# A minibinder on the strand and loops of a CAP domain

The binder covers a patch made of a β-strand, neighbouring loops and parts of helices, where aromatic side chains lie among polar groups. This surface belongs to a CAP domain-containing protein from Actinomycetes.

Target sequence: MEDEVTRLTNEQRRNAGCGDVGTDERLRTAARNHSQDMATHDYFSHTGRDGSSPSDRMRAAGYPNPAGENIAYGYRSPADVMDGWMNSDGHRRNLLNCAHQTIGVGLAFDGNGRPYWTQVFGR

Starting binder, 63 residues: EDDEDGEYELEVVLIENGKEKSYKVIARLVGGEIERAITEDENLENVSLEELNKHIRRKRKIK

The predicted pose of the binder on its target:
């Protein structure tokens, strides 16, 4: 599911004339940890429970050039979450920023089976 | 009906250190409750999805 989001992201980027982003495992780690933190503690925010920003988390995972983050709750498939983000101007700008070179996608489920998505980009 | 199911732009207002912080959530509402949501705001402090639903200040249906 995470890799399918990456594939769909690159499909949208190609349609817009951008280059592909490649998965960086440090970004995947940051994204997975944030999704798990949200799911475990039942919150929905770009700000982590420790006060961290998306950039803080990406750097803590060892990635030096953080760029952007999209999050989502309740979307049950890669196609659904991509549709949600593409239909939001700010989220679409993150997806279609041609300067982004790397991506990490993390998915976690809460105790009720509700999905939390985090998608982060680097330069 | 007043709470038509659909996609909405929500203003959610939270209190941080005695100050109101507002942030934008794009959500599908079903029966007036958040079924799924996305947000680009980097606001502070964690709040449950139940609390987000309780603190919706405004909502605007979007196309």
């Amino acid at each position: 599911m995470e890799d399918e989001v990456t594939r769909l992201t690159n499909e949208q980027r190609r349609n817009a004339g951008c280059g592909d982003v490649g998965t960086d495992e440090r970004l995947r780690t940051a994204a997975r940890n944030h999704s798990q933190d949200m799911a475990t503690h039942d919150y929905f925010s770009h700000t982590g429970r420790d006060g961290s920003s998306p950039s803080d988390r990406m750097r803590a995972a060892g990635y030096p050039n953080p760029a952007g983050e999209n999050i989502a709750y309740g979307y049950r498939s890669p196609a659904d979450v991509m549709d949600g983000w593409m239909n939001s101007d700010g989220h679409r700008r993150n997806l279609l920023n041609c300067a982004h070179q790397t991506i990490g996608v993390g998915l976690a489920f809460d105790g009720n089976g509700r999905p939390y998505w985090t998608q982060v980009f680097g330069r | 009906e007043d709470d038509e199911d659909g996609e909405y732009e929500l203003e959610v207002v939270l209190i941080e250190n005695g100050k109101e912080k507002s942030y934008k959530v794009i959500a599908r509402l079903v029966g007036g409750e958040i079924e799924r949501a996305i947000t680009e705001d980097e606001n502070l402090e964690n709040v449950s999805l139940e609390e987000l639903n309780k603190h919706i200040r405004r909502k605007r249906k979007i196309k």

All structures and changes in binding described here are computed, not measured. Each mutant is made from the working design, the best so far, and compared with it.

## The binder's loop and its flanks

The first mutation is N46P, in the loop between the binder's third strand and first helix. The starting design has no reliable placement on the target, so the asparagine's contacts are unknown. The prediction: probably a far better binder. P46 rests against target Y43, T47 and R49, and its ring may hold the loop in a shape that fits them. N46P is carried forward.

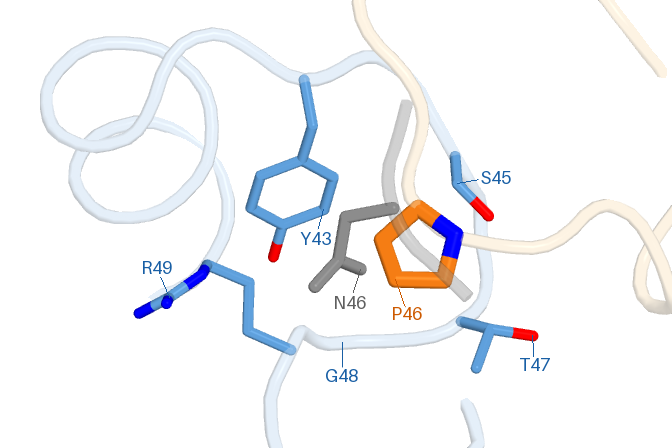
N46P near target Y43, T47 and R49, with the old side chain gray, the new one orange and target residues blue. Each close-up shows one of several predicted models, with close polar atoms joined by dashes; some don't hold up in repeat predictions, and the text doesn't count them.

E40L replaces a loop glutamate that hydrogen-bonds to target S88 and the G90 backbone, while L49F replaces a helix leucine lying against target F44 and Y73. Relative to the working design, the pair makes a much poorer predicted binder. L40 loses the hydrogen bonds. F49 reaches target Y116, but binder V47 loses its backbone bond to target F44, and binder S48 leaves target D42. Either mutation could be responsible.

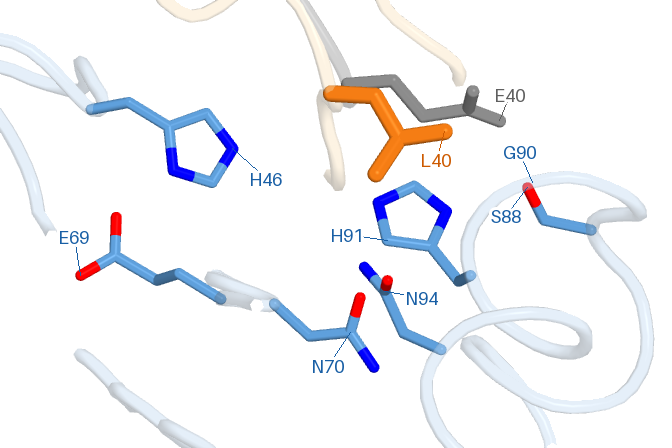
E40L beside target S88, G90 and H91.

I38F alters a strand residue nestled among target A72, Y75, W85 and H91, and P46L removes the proline from target Y43, T47 and R49. For this pair, predicted binding is far lower. No dependable complex emerges; crowding by phenylalanine and a loosened loop are both possible.

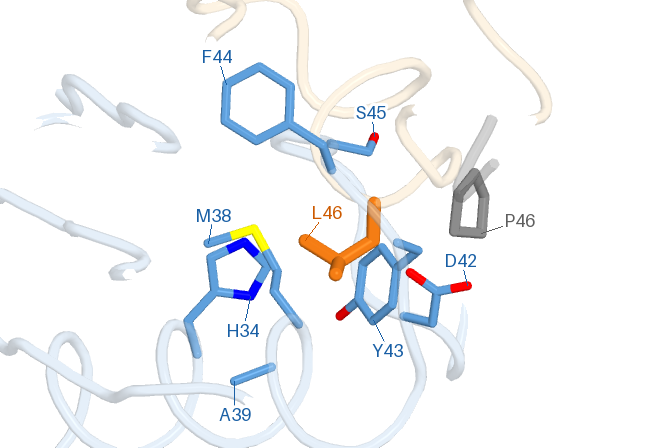
P46L, laid onto the earlier design's pose, with target D42, Y43, F44 and S45.

R36L changes a strand arginine that lies over target G74 and Y75. In predicted binding, it is a large step backward. Leucine touches the same residues and binder A37 gains contact with target Y73, so the contacts do not explain the loss.

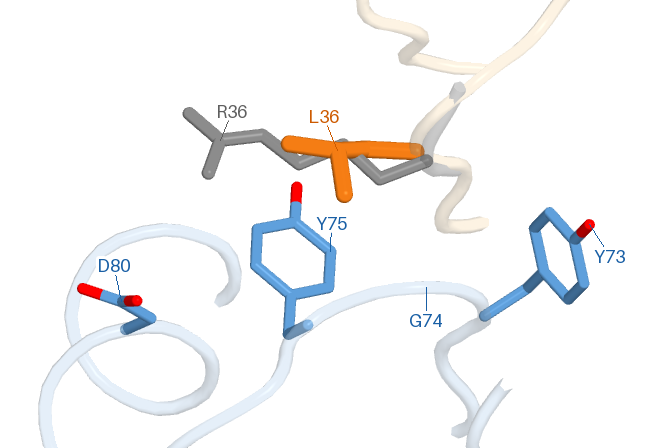
R36L with target Y73, G74, Y75 and D80.

E42L changes a loop residue that leans on target H46 and bonds through its backbone to target T47. With it introduced, predicted affinity holds about steady. Leucine preserves both interactions, which suggests that neither needs the charge. The working design keeps E42.

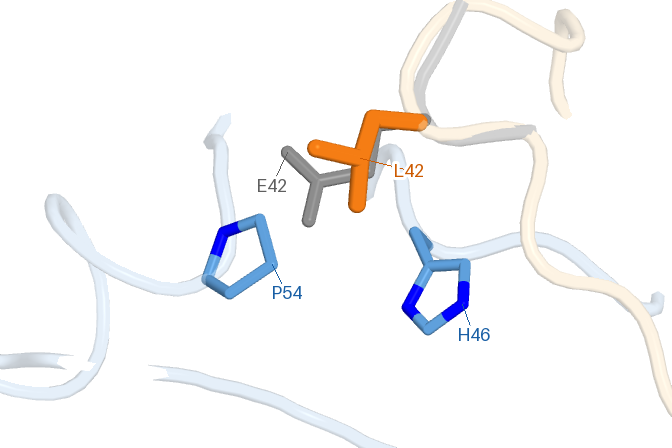
E42L beside target H46 and P54.

D41K reverses a loop charge that grazes target H46, and S48V replaces a loop serine resting on target D42. The computed verdict: probably a much worse binder. The mutant cannot be placed reliably, and the two effects cannot be separated here.

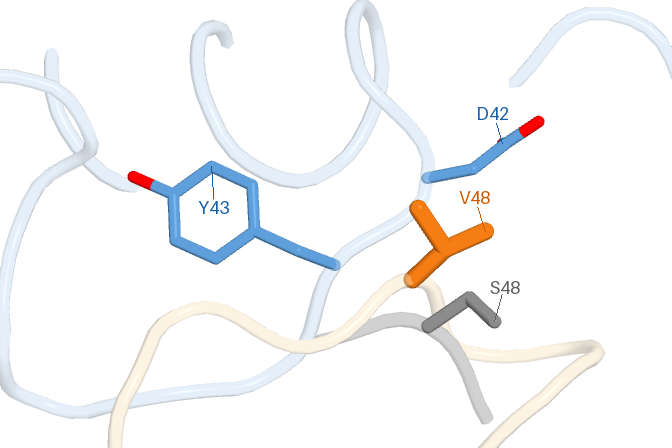
S48V beside target D42 and Y43.

## Around target F44, Y73 and H91

A37L enlarges a strand alanine that touches target F44 and pairs backbone to backbone with target Y73. Compared with the working design, the mutant is predicted to bind far more poorly. It has no well-defined position on the target, perhaps because the paired strands leave room for little more than a methyl group.

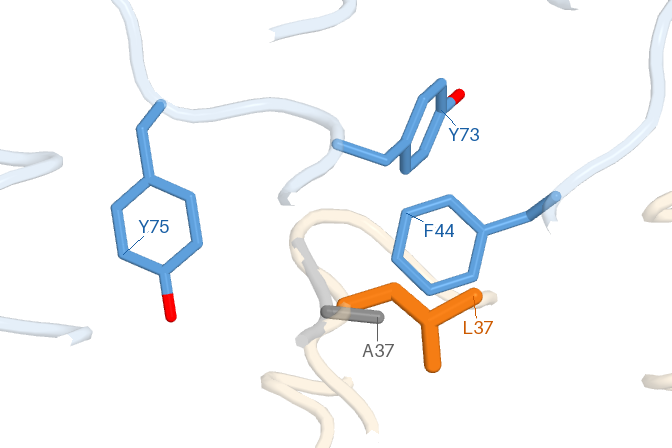
A37L among target F44, Y73 and Y75.

E40D shortens the acid bonded to target S88 and G90, while L49I reshapes the side chain on target F44 and Y73. For these two, modelled binding is higher. D40 touches target H91 without the former hydrogen bonds, and I49 keeps both aromatic partners. Those bonds therefore seem dispensable, although the contacts do not show which mutation helps. Both join the working design.

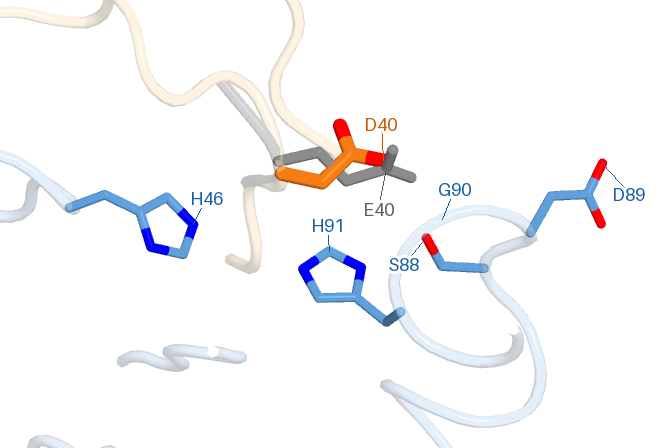
E40D near target S88, D89, G90 and H91.

T39Y replaces a loop threonine that sits against target F44 and I71 and makes backbone hydrogen bonds to target H46 and H91. In terms of predicted binding, this is a major setback. Tyrosine gains a bond to the target F44 backbone but loses the one to H46, and binder A37 parts from F44. The ring may be too bulky for this close approach.

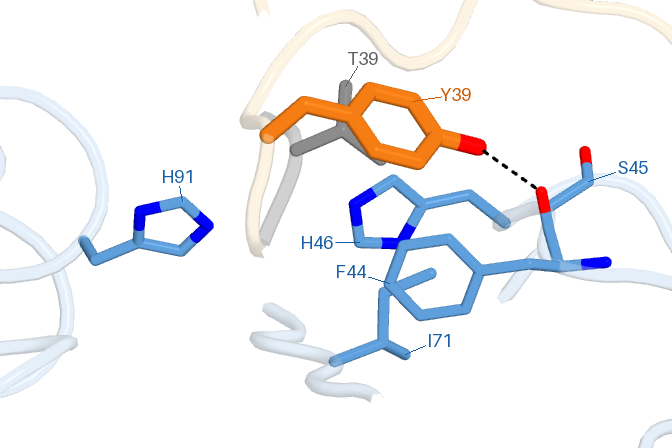
T39Y among target F44, H46, I71 and H91.

I49V trims the helix residue covering target F44 and Y73. With valine in place, expected affinity is essentially unchanged. Both rings remain in contact, so a smaller branched side chain appears sufficient. I49 stays in the working design.

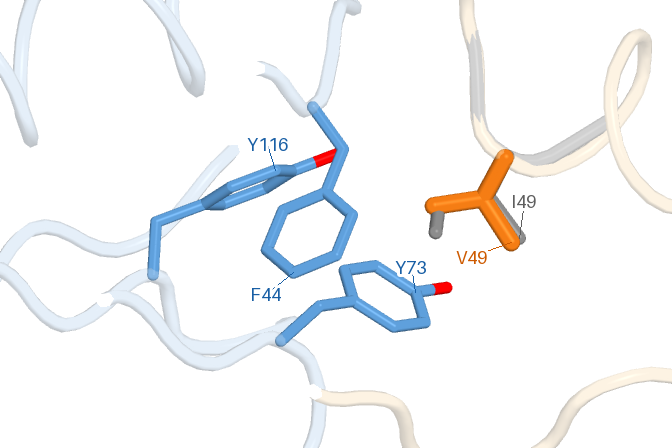
I49V with target F44, Y73 and Y116.

A37V and I49M change the strand and helix residues that both meet target F44 and Y73. The forecast: probably a far weaker binder. No trustworthy arrangement is found. Crowding at binder position 37 would agree with A37L, but methionine may also contribute.

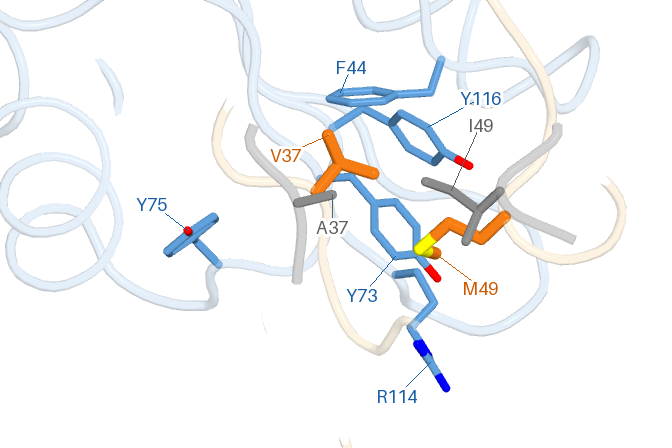
A37V and I49M, laid onto the earlier design's pose, near target F44, Y73, Y75 and Y116.

## Along the target's strand and its D42–G48 loop

R36E reverses the charge over target G74 and Y75, and E42M replaces the glutamate at target H46 and T47. Relative to the working design, the result is a roughly equivalent predicted binder, and neither mutation is kept. E36 retains its neighbours, while M42 adds target P54 and loses the T47 bond. Set beside R36L, this hints that binder position 36 needs polarity more than positive charge, though M42 could mask a cost.

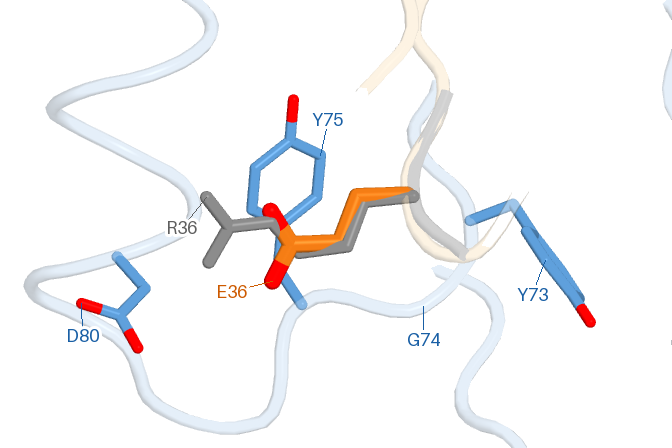
R36E with target Y73, G74, Y75 and D80.

E35L alters a strand residue that only brushes target Y73 and G74, and P46Y replaces the proline now resting on target Y43 and T47. For this mutant, computed binding is lower. L35 remains peripheral, while Y46 exchanges target T47 for R49. Losing proline's rigidity is a plausible cause, but it is not isolated.

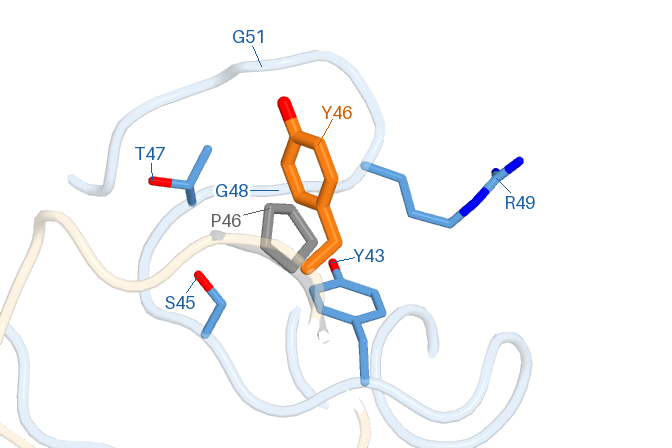
P46Y near target Y43, T47 and R49.

S48V, now alone, replaces the serine against target D42. In predicted binding, it falls far behind the working design. Valine makes only glancing contact with target H41, D42 and Y43. A small polar side chain probably suits this acidic neighbour better than a branched hydrocarbon does.

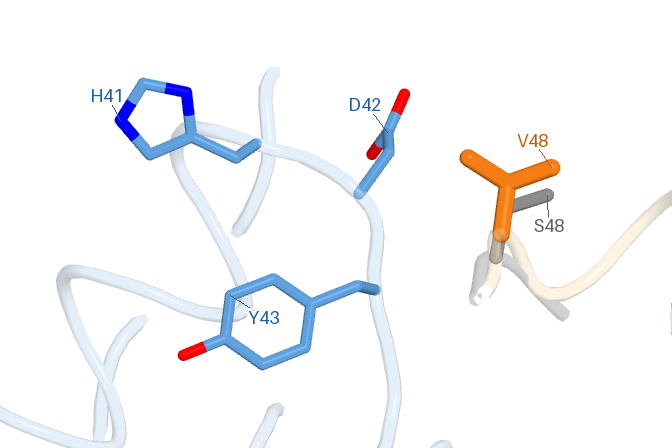
S48V beside target H41, D42 and Y43.

D41L replaces the loop aspartate that skims target H46. With leucine introduced, predicted affinity drops sharply. A backbone bond to that histidine appears, but binder A37, D40 and P46 lose contact with target F44, H91 and T47, respectively. The aspartate may help shape the loop despite touching so little.

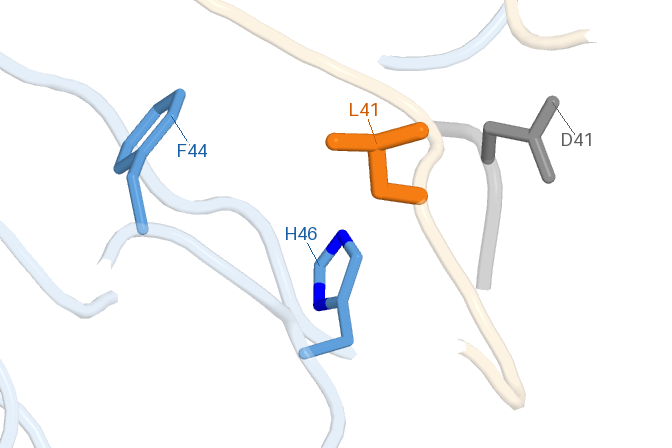
D41L near target F44 and H46.

T39L changes the threonine on target F44 and I71, and P46Y again replaces the proline on target Y43 and T47. The prediction: probably a much poorer binder. Y46 hydrogen-bonds to the target backbone from G48 to G51, and binder R36 forms a salt bridge with target D80. However, the backbone bonds to target H46 and T47 disappear, as does binder A37's contact with target F44. The resemblance to T39Y suggests that bulk at position 39 contributes.

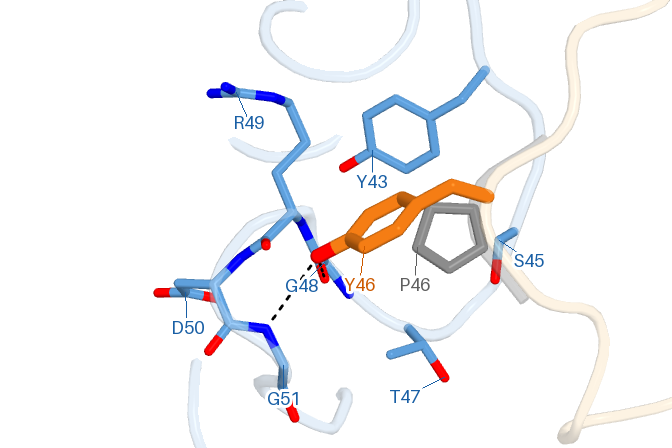
P46Y with target Y43, G48, R49, D50 and G51.

R36I replaces the arginine over target G74 and Y75, while I49W enlarges the residue on target F44 and Y73. Against the working design, the pair makes a far worse predicted binder. I36 keeps its neighbours, and W49 adds hydrogen bonds to target D42 and Y116. Yet binder I38 leaves target W85, and binder V47 and S48 lose the same contacts as in the mutant containing L49F. An aromatic ring may displace the adjoining loop, although a hydrophobic residue at position 36 could also be costly.

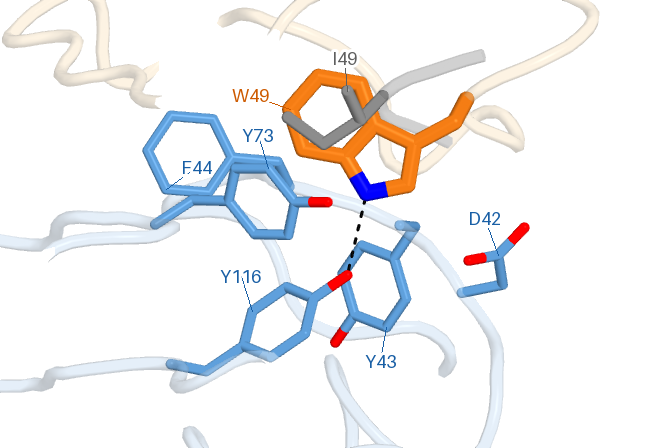
I49W among target D42, F44, Y73 and Y116.

E45P replaces a loop glutamate that scarcely reaches target S45. In terms of predicted binding, it improves on the working design. Proline only brushes target F44 and S45, so direct contact offers little explanation. Together with binder P46, it may stiffen the loop in its bound shape. E45P is kept.

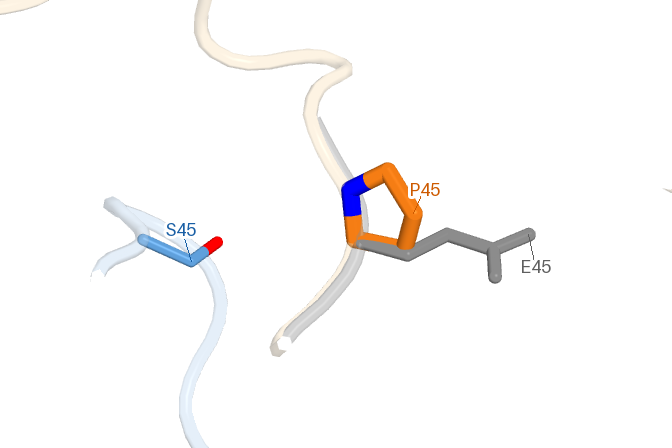
E45P beside target S45.

## The whole interface

The best design combines E40D, E45P, N46P and L49I. It has a confidently modelled interface and is predicted to bind far better than the start.

Final binder: EDDEDGEYELEVVLIENGKEKSYKVIARLVGGEIERAITDDENLPPVSIEELNKHIRRKRKIK

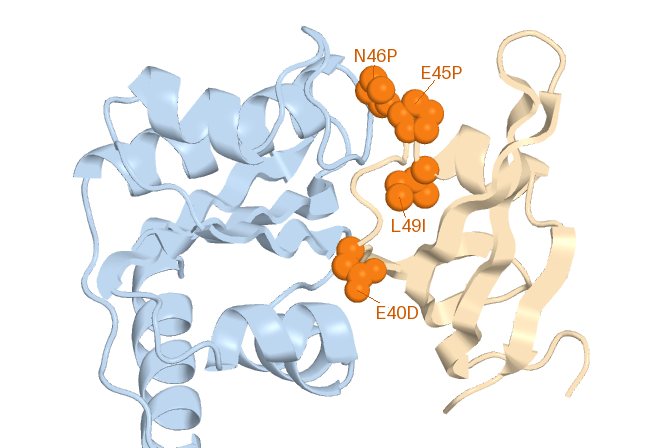
The final complex, with the target pale blue, the binder pale orange and side chains that differ from the start as orange spheres.

The predictions favor a binder whose backbone lies close along the target, with A37 bonded to target Y73, T39 to target H46 and H91, and V47 to target F44. Binder E42 and L44 add backbone bonds to target T47 and S45. Compact side chains suit this arrangement: alanine at 37, threonine at 39, serine at 48, and isoleucine or valine at 49. Binder I38 fills the site by target Y75 and W85, though it is never varied alone.

Elsewhere on the binder, the predictions favor prolines at 45 and 46, aspartate at 41, aspartate at 40 alongside I49, and probably a polar residue at 36, while position 42 is tolerant. They disfavor added bulk at 37 or 39, hydrophobic replacements at 36, 41 or 48 and, less certainly, aromatic rings at 49. On this surface, extra contacts are not expected to help when they come at the price of the close fit around target F44.